# An antibody Fv against a bacterial endonuclease

The target is a bacterial endonuclease, or possibly one domain of it. Its site spans strands, loops and a helical stretch, mixing aromatic and charged side chains.

Target sequence: MYLYIVQSQKDFSFYIGTTERLMERLKEHNKGLSTFTRTKRPWILVYCEWYRSKTDCLKRERQLKKHKMGWRKIKERIKNSIMRG

Starting Fv: VH: QVQLQESGPGLVKPSETLSLTCTVSGGSVDDRLHSWIRQPPGKGLEWIGYIFFSERANYNPSLKSRVTISVDTAKNQFSLNLNSVTAADTAVYYCARYTIKEIDDYNHHAALEVWGQGTPVTVSS VL: DIVMTQSPLSLPVTPGEPASMSCRSSQSLQPSDDVDLLDWYLQKPGQSPQLLIYLAKNRNSGVSDRFSGSGSGTNFTLKISRVEAEDVGVYYCMQNFTPPPTFGPGTKVDIK

Structure prediction before any mutation:
Amino acid sequence: MYLYIVQSQKDFSFYIGTTERLMERLKEHNKGLSTFTRTKRPWILVYCEWYRSKTDCLKRERQLKKHKMGWRKIKERIKNSIMRG
Amino acid sequence: QVQLQESGPGLVKPSETLSLTCTVSGGSVDDRLHSWIRQPPGKGLEWIGYIFFSERANYNPSLKSRVTISVDTAKNQFSLNLNSVTAADTAVYYCARYTIKEIDDYNHHAALEVWGQGTPVTVSS
Amino acid sequence: DIVMTQSPLSLPVTPGEPASMSCRSSQSLQPSDDVDLLDWYLQKPGQSPQLLIYLAKNRNSGVSDRFSGSGSGTNFTLKISRVEAEDVGVYYCMQNFTPPPTFGPGTKVDIK
Repeated sequence: MYLYIVQSQKDFSFYIGTTERLMERLKEHNKGLSTFTRTKRPWILVYCEWYRSKTDCLKRERQLKKHKMGWRKIKERIKNSIMRG
Repeated sequence: QVQLQESGPGLVKPSETLSLTCTVSGGSVDDRLHSWIRQPPGKGLEWIGYIFFSERANYNPSLKSRVTISVDTAKNQFSLNLNSVTAADTAVYYCARYTIKEIDDYNHHAALEVWGQGTPVTVSS
Repeated sequence: DIVMTQSPLSLPVTPGEPASMSCRSSQSLQPSDDVDLLDWYLQKPGQSPQLLIYLAKNRNSGVSDRFSGSGSGTNFTLKISRVEAEDVGVYYCMQNFTPPPTFGPGTKVDIK
């Protein structure tokens, strides 16, 4: 199971999600099949983590969304992979 | 501060191509969305299209068959070509640049904030 | 295309008094509950448009706190708490929810 982060090429926003099918999920976002991500298309993948356990992946997603410092540390590590405002 | 300046001919004959250039100063043409907007005399604003990177442009469907927006990174410029013009294309043409408003750690908004002075273009025989 | 309408089209004002104008969209501009993809512009006579309000209610940097935006979904309001002579011009709303971005017809604010 993947935890993934995509960045909007329209306004540089980020979206954090989880999926079993990373490439298919990215195509769905760029086809406009999710209301939030539709208005900010196109999206690119900038980061992912893979977990054997679905439970571990969902726990990671909650921690990352809840604690700003975790996300800020990831942004610094991947600064060459993202657009900055 | 980023500044934009439109340049190009103010008079274009019907059926010819309108060509305008926008020079970006104090910023990079490659790091933000840039747009063309026009305003016919005494009328409102019409979005023409935007470009992000030299390869990604989106156009108003009403103009898509006739419009091209391009980037020249060496000159720090972006350009508008509008083919087969008619009197209906007479307007003031603005170039503009989006800025990024950070809402929170995840959410941003691209706002059409930086505008050139506008350049009047008349389509006439 | 999303059709934007504005009311009134002409708004005569007296300096020192409040002013209010509205913008309506043919569709909701909310991709999520607290976000409205609507921006407000002022075009002063002989000038380019300038951004006043973004996302319905956020004042742009350098914009006087006399201006405030409100509303959600399909109905939006711009208010000026105390009109000044420099507020004269045409006020446009613009949606960026569904391509192409579209502007309203404008509300022309003039001194009586």

The structures and the effect of every mutation are computed predictions, not measurements. Binder residues are marked HC (heavy chain) or LC (light chain), and unmarked residues belong to the target. Numbering runs sequentially along each chain, without an antibody scheme. Each mutant is compared with the baseline, the best design so far.

## 1. HC 56 and 106

This mutant has asparagine in place of HC Arg56, which grazes Pro42, and tryptophan in place of HC Tyr106, which packs against Ile16 and Trp71 and hydrogen-bonds to the Phe14 and Leu64 backbones. Evaluating the pair suggests better binding, and it becomes the baseline.

HC Trp106 gives up the Leu64 bond but adds packing against Ile5 and Phe14, while HC Asp105 gains a salt bridge to Lys75. HC Asn56 makes no steady contact. The larger ring plausibly fills the hydrophobic pocket better, though neither mutation is tested alone.

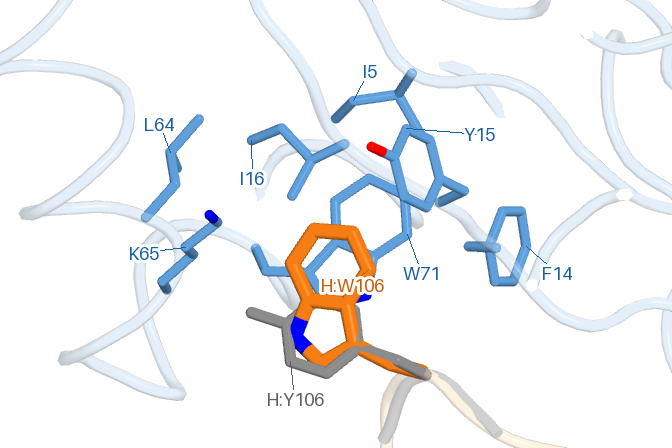
Tryptophan (orange) in place of HC Tyr106 (gray), among target residues (blue) including Ile5, Phe14, Ile16 and Trp71. The close-ups each come from a single predicted structure, whose polar contacts are dashed; a bond that most other predictions lack is treated as absent in the text.

## 2. HC 109 and 110

Glycine goes in place of HC His109, which brushes Asp11, and histidine in place of HC Ala110, which packs against it. The result is predicted to be a far looser binder than the baseline.

No reliable pose emerges. Glycine may loosen the loop, or histidine may crowd Asp11.

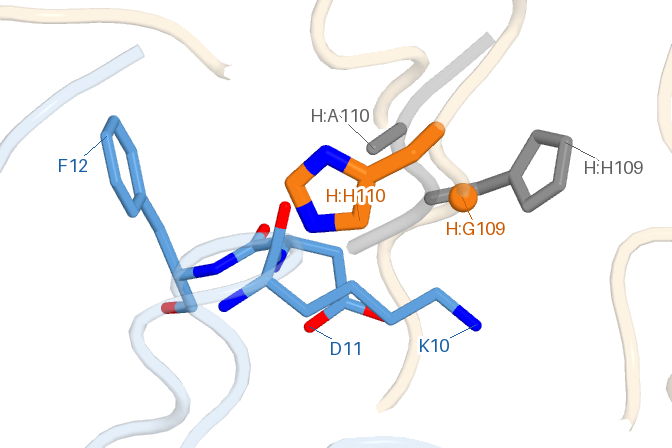
HC Gly109 and HC His110, laid onto the baseline pose near Lys10, Asp11 and Phe12.

## 3. HC 31 and 107

Isoleucine takes the place of HC Asp31, which skims Phe12 and Met83, and leucine that of HC Asn107, which skims Ser13 and Phe36. This mutant is predicted to bind about as well as the baseline, which stays.

HC Leu107 packs against Phe36, while HC Ile31 remains marginal. Extra hydrophobic contact here apparently adds little.

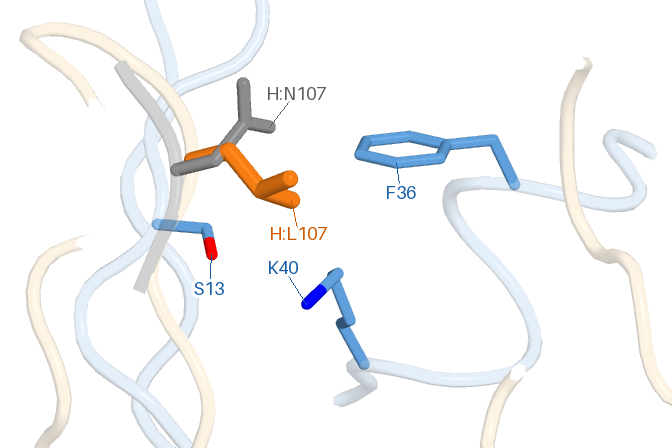
Leucine in place of HC Asn107, with Ser13, Phe36 and Lys40.

## 4. HC 107

The sole mutation is tyrosine in place of the lightly engaged HC Asn107. The modelled complex holds about as tightly as the baseline, and the mutation is not kept.

The ring lies against Phe36 and Lys40. This position seems tolerant of bulk without rewarding it.

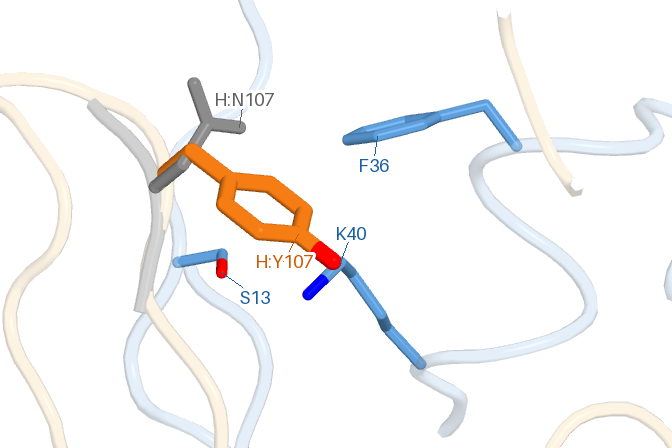
Tyrosine in place of HC Asn107, with Ser13, Phe36 and Lys40.

## 5. HC 105 and 110

Glutamate stands in place of HC Asp105, which forms salt bridges with Arg72 and Lys75, and glutamine in place of HC Ala110, beside Asp11. The calculation suggests much poorer binding.

The binder finds no dependable placement. Both side chains grow longer, and either might upset the fit of their loop, CDR-H3.

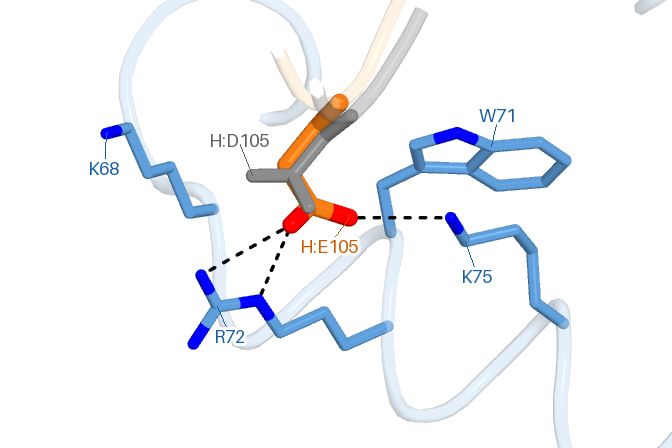
Glutamate in place of HC Asp105, with Trp71, Arg72 and Lys75.

## 6. HC 102 and 107

Alanine in place of HC Glu102, which only grazes Gly85, accompanies tyrosine in place of HC Asn107, near Ser13 and Phe36. The outcome is a far looser predicted binder.

The pose is uncertain. Because the tyrosine alone is neutral, suspicion falls on losing the glutamate, whose slight contact does not explain the effect.

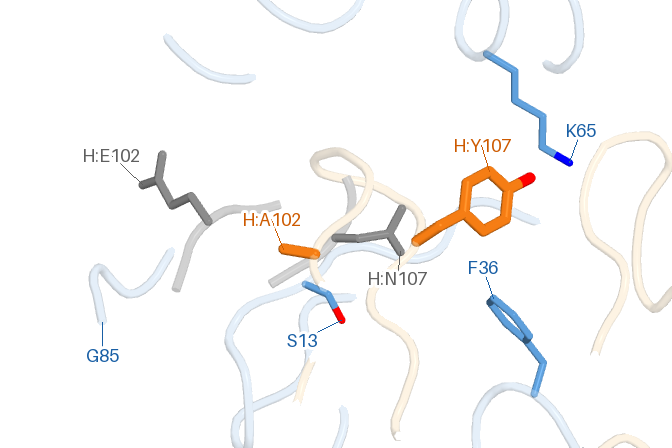
HC Ala102 and HC Tyr107, with Ser13, Phe36, Lys65 and Gly85.

## 7. HC 100

Here tyrosine is in place of HC Ile100, which packs against Asp11, Phe12 and Gly85. This mutant is expected to be much weaker than the baseline.

Tyrosine keeps those neighbors, reaches Lys10 and hydrogen-bonds to its backbone. The added contacts do not account for the loss, but a large ring may strain a space suited to a compact, branched side chain.

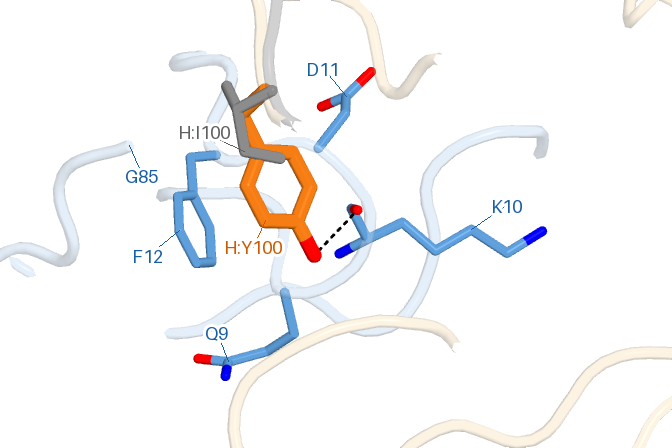
Tyrosine in place of HC Ile100, with Lys10, Asp11, Phe12 and Gly85.

## 8. HC 32

Serine goes in place of HC Arg32, which lightly touches Phe12, Arg84 and Gly85. The complex is predicted to bind less tightly.

Serine packs against Gly85, so the contacts give no clear cause. Arginine's charge may suit the carboxylate at the end of the modelled target chain.

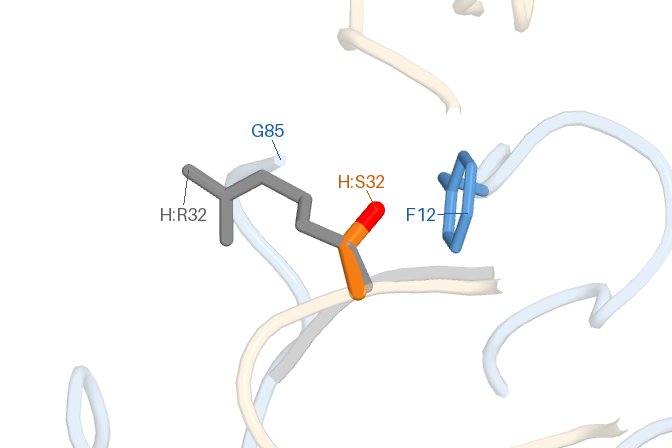
Serine in place of HC Arg32, with the baseline binder laid onto the new pose near Phe12 and Gly85.

## 9. LC 98

This mutant has glutamate in place of LC Thr98, which has no steady target contact. Modelling suggests better binding, and the mutation joins the baseline.

Glutamate forms a salt bridge with Arg38. The gain probably comes from giving an idle position the reach and charge to pair with a basic neighbor.

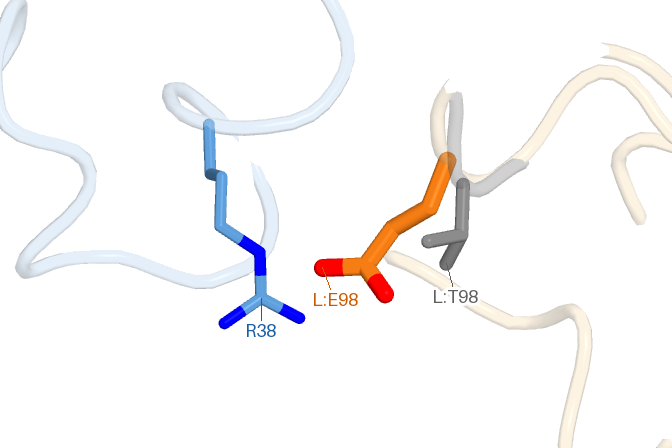
Glutamate in place of LC Thr98, with Arg38.

## 10. HC 105 and 106

Tyrosine takes the place of the salt-bridging HC Asp105, and phenylalanine that of HC Trp106 in the hydrophobic pocket. The resulting binder is predicted to be looser than the baseline.

HC Tyr105 hydrogen-bonds to Lys68 but cannot replace the salt bridges to Arg72 and Lys75. HC Phe106 meets Lys65 but loses packing with Ile5 and Phe14. Either loss could be responsible.

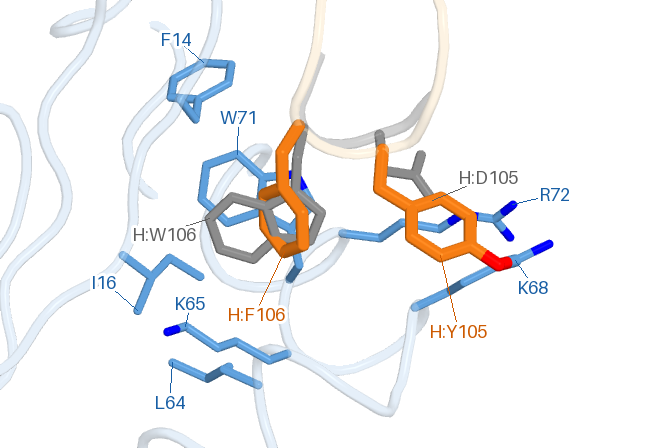
HC Tyr105 and HC Phe106, with Phe14, Ile16, Lys68, Trp71 and Arg72.

## 11. HC 52, 102 and 108

Glutamine stands in place of HC Phe52, which rests on Gln9, Phe12 and Met83, and serine in place of HC Glu102, near Gly85. Aspartate replaces HC His108, which hydrogen-bonds with Phe12, Ser13 and Lys40. The triple mutant is a far weaker predicted binder.

HC Gln52 merely brushes Gln9, HC Ser102 loses touch, and HC Asp108 keeps the Ser13 bond but not the others. The salt bridge to Lys75 also disappears. The damage may well be shared.

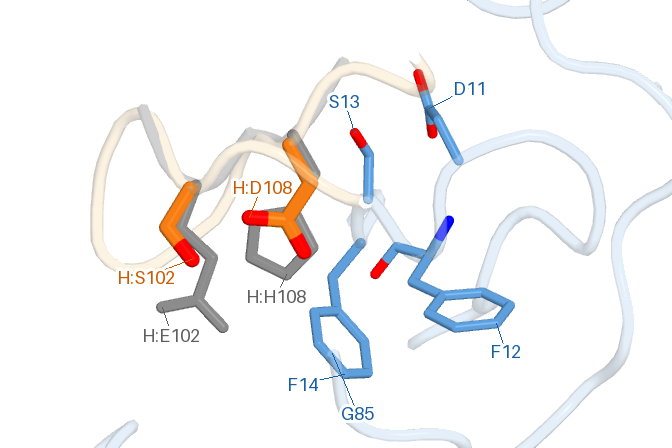
HC Asp108 and HC Ser102, with Asp11, Phe12, Ser13 and Gly85.

## 12. HC 106 and 110

Tyrosine returns in place of HC Trp106, the pocket residue, with asparagine in place of HC Ala110, against Asp11. The complex is computed to bind far less tightly.

No trustworthy pose is found. The starting design accommodates this tyrosine, so asparagine is the likelier cause. Histidine and glutamine at HC 110 also accompany lost poses, though none is tested alone.

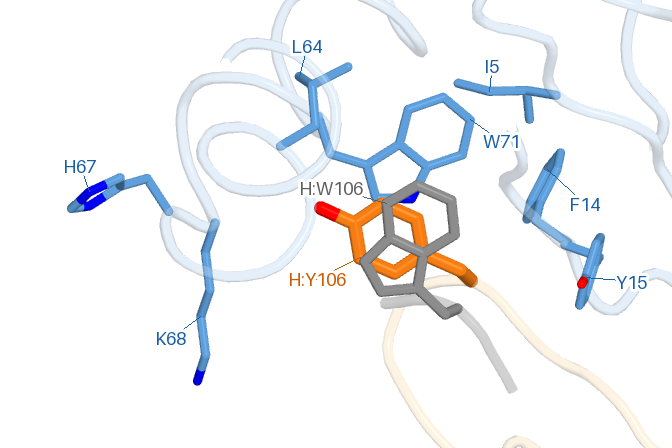
Tyrosine in place of HC Trp106, laid onto the baseline pose near Ile5, Phe14, Leu64 and Trp71.

## 13. LC 31

Methionine goes in place of LC Pro31, which packs against Phe36 and Thr39. The prediction suggests poorer binding.

Methionine keeps Thr39 but trades Phe36 for Lys40. Proline's rigid ring may both shape CDR-L1 and fit the aromatic neighbor better.

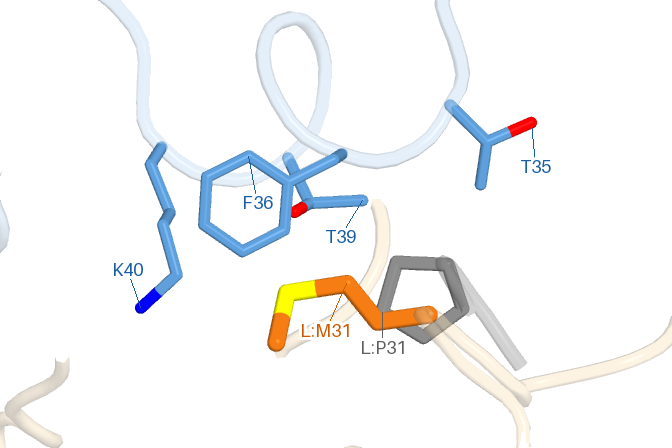
Methionine in place of LC Pro31, with Phe36, Thr39 and Lys40.

## 14. HC 53, HC 109 and LC 31

Methionine takes the place of HC Phe53, which lies on Met83, and lysine that of HC His109, near Asp11. Aspartate replaces LC Pro31, beside Phe36 and Thr39. Together they give a looser predicted binder.

HC Met53 and LC Asp31 make no steady contact, and HC Lys109 brings a like charge close to Lys40. Lost packing and repulsion may both contribute.

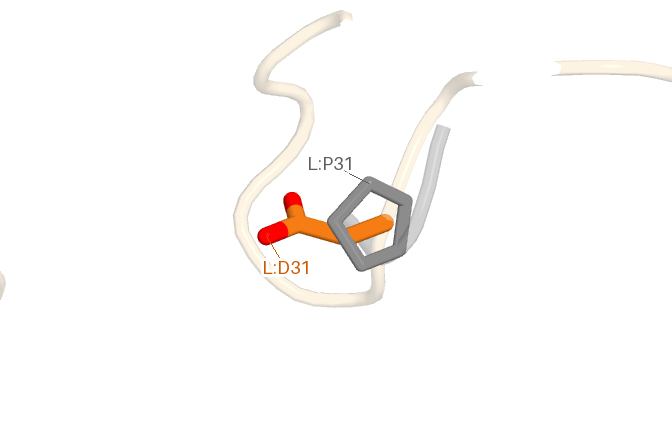
Aspartate in place of LC Pro31, with the baseline binder laid onto the new pose and no target residue close enough to draw.

## 15. HC 55, HC 110 and LC 97

Tyrosine stands in place of the unengaged HC Glu55, and valine in place of HC Ala110, against Asp11. Leucine replaces LC Phe97, which packs against Thr35 and Thr39. This mutant is predicted to be a stronger binder and becomes the baseline.

HC Val110 reaches Phe12 as well as Asp11, while HC Tyr55 stays unengaged and LC Leu97 only grazes Lys10. HC Leu33 shifts from Lys10 to Phe12, and HC Asn56 hydrogen-bonds to the Gln9 backbone. Closer nonpolar packing around Phe12 is a plausible reason, but no single mutation can be credited.

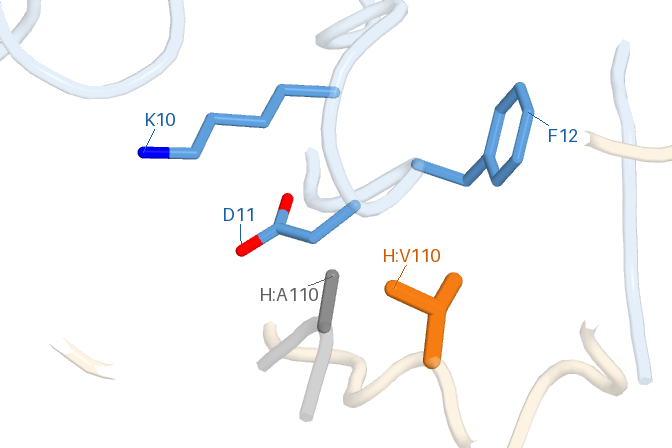
Valine in place of HC Ala110, with Lys10, Asp11 and Phe12.

## 16. HC 31, 50 and 52

Serine goes in place of HC Asp31 and phenylalanine in place of HC Tyr50, which graze Met83 and Lys10 respectively. Tyrosine replaces HC Phe52, which sits on Gln9, Phe12 and Met83. The modelled complex binds less tightly.

HC Ser31 stays marginal and HC Phe50 loses contact. HC Tyr52 hydrogen-bonds to Gln9, but HC Asn56 loses its bond there, perhaps displaced by the new hydroxyl.

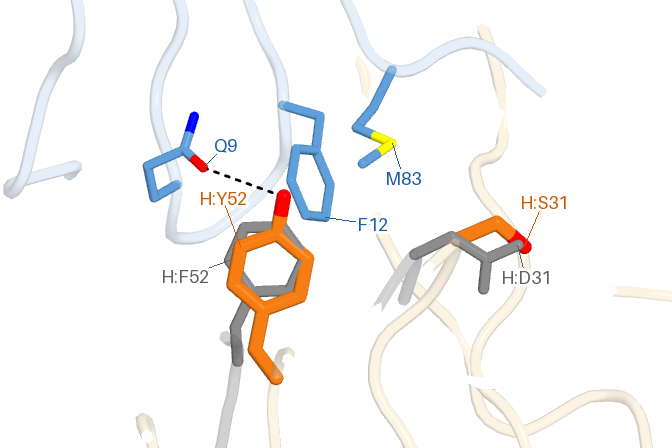
HC Tyr52 and HC Ser31, with Gln9, Phe12 and Met83.

## 17. HC 52 and 105

Tyrosine in place of HC Phe52, over Phe12 and its neighbors, is paired with glutamate in place of HC Asp105, the partner of Arg72 and Lys75. The calculation suggests poorer binding.

Glutamate preserves the salt bridges, whereas tyrosine packs only against Phe12 and HC Asn56 again loses Gln9. This points toward the tyrosine, and makes glutamine the likelier problem in mutant 5.

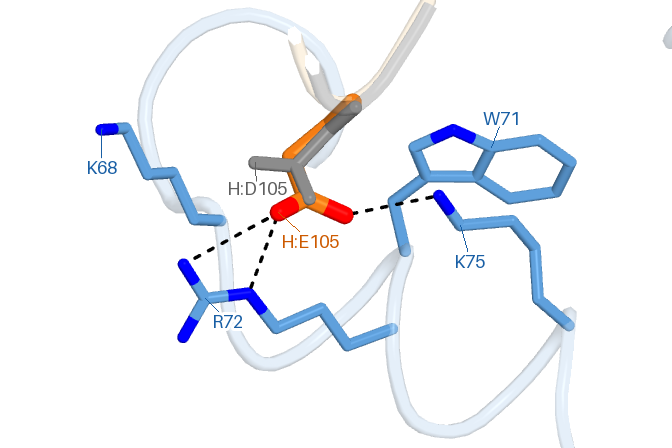
Glutamate in place of HC Asp105, with Lys68, Trp71, Arg72 and Lys75.

## 18. HC 52 and 106

Methionine takes the place of HC Phe52, on Gln9, Phe12 and Met83, and serine that of the pocket-filling HC Trp106. The result is predicted to be looser than the baseline.

Methionine retains only Phe12, and the bond from HC Asn56 to Gln9 is lost. Serine keeps the backbone bond with Phe14 and hydrogen-bonds to Trp71, but forfeits the packing. Both positions probably benefit from an aromatic surface.

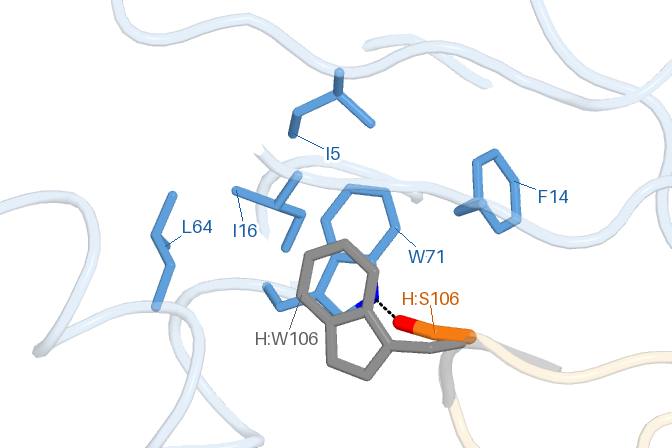
Serine in place of HC Trp106, with Ile5, Phe14, Ile16 and Trp71.

## What the predictions favor

The best design is mutant 15, with a confidently modelled interface and far better predicted binding than the start. It carries HC Tyr55, HC Asn56, HC Trp106, HC Val110, LC Leu97 and LC Glu98.

Final Fv: VH: QVQLQESGPGLVKPSETLSLTCTVSGGSVDDRLHSWIRQPPGKGLEWIGYIFFSYNANYNPSLKSRVTISVDTAKNQFSLNLNSVTAADTAVYYCARYTIKEIDDWNHHVALEVWGQGTPVTVSS VL: DIVMTQSPLSLPVTPGEPASMSCRSSQSLQPSDDVDLLDWYLQKPGQSPQLLIYLAKNRNSGVSDRFSGSGSGTNFTLKISRVEAEDVGVYYCMQNLEPPPTFGPGTKVDIK

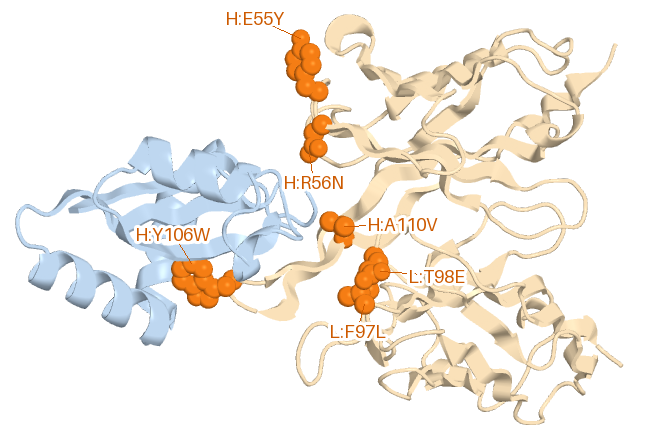
The final complex, with the target pale blue, the binder pale orange and the mutated side chains as orange spheres.

CDR-H3 carries much of the interface. The predictions favor a large aromatic at HC 106 against Ile5, Phe14, Ile16 and Trp71, an acid at HC 105 facing Arg72 and Lys75, and histidine at HC 108 along Phe12 and Ser13. Around Phe12 they favor phenylalanine at HC 52 and compact aliphatic side chains at HC 100 and HC 110. At the edges, they support an acid at LC 98 for Arg38 and keeping HC Arg32, HC Glu102 and LC Pro31.

They disfavor tyrosine at HC 100 and, on evidence from combined mutations, larger polar residues at HC 110, smaller residues at HC 106 and replacements for HC Phe52. Added bulk at HC 107 makes more contact without improving predicted binding.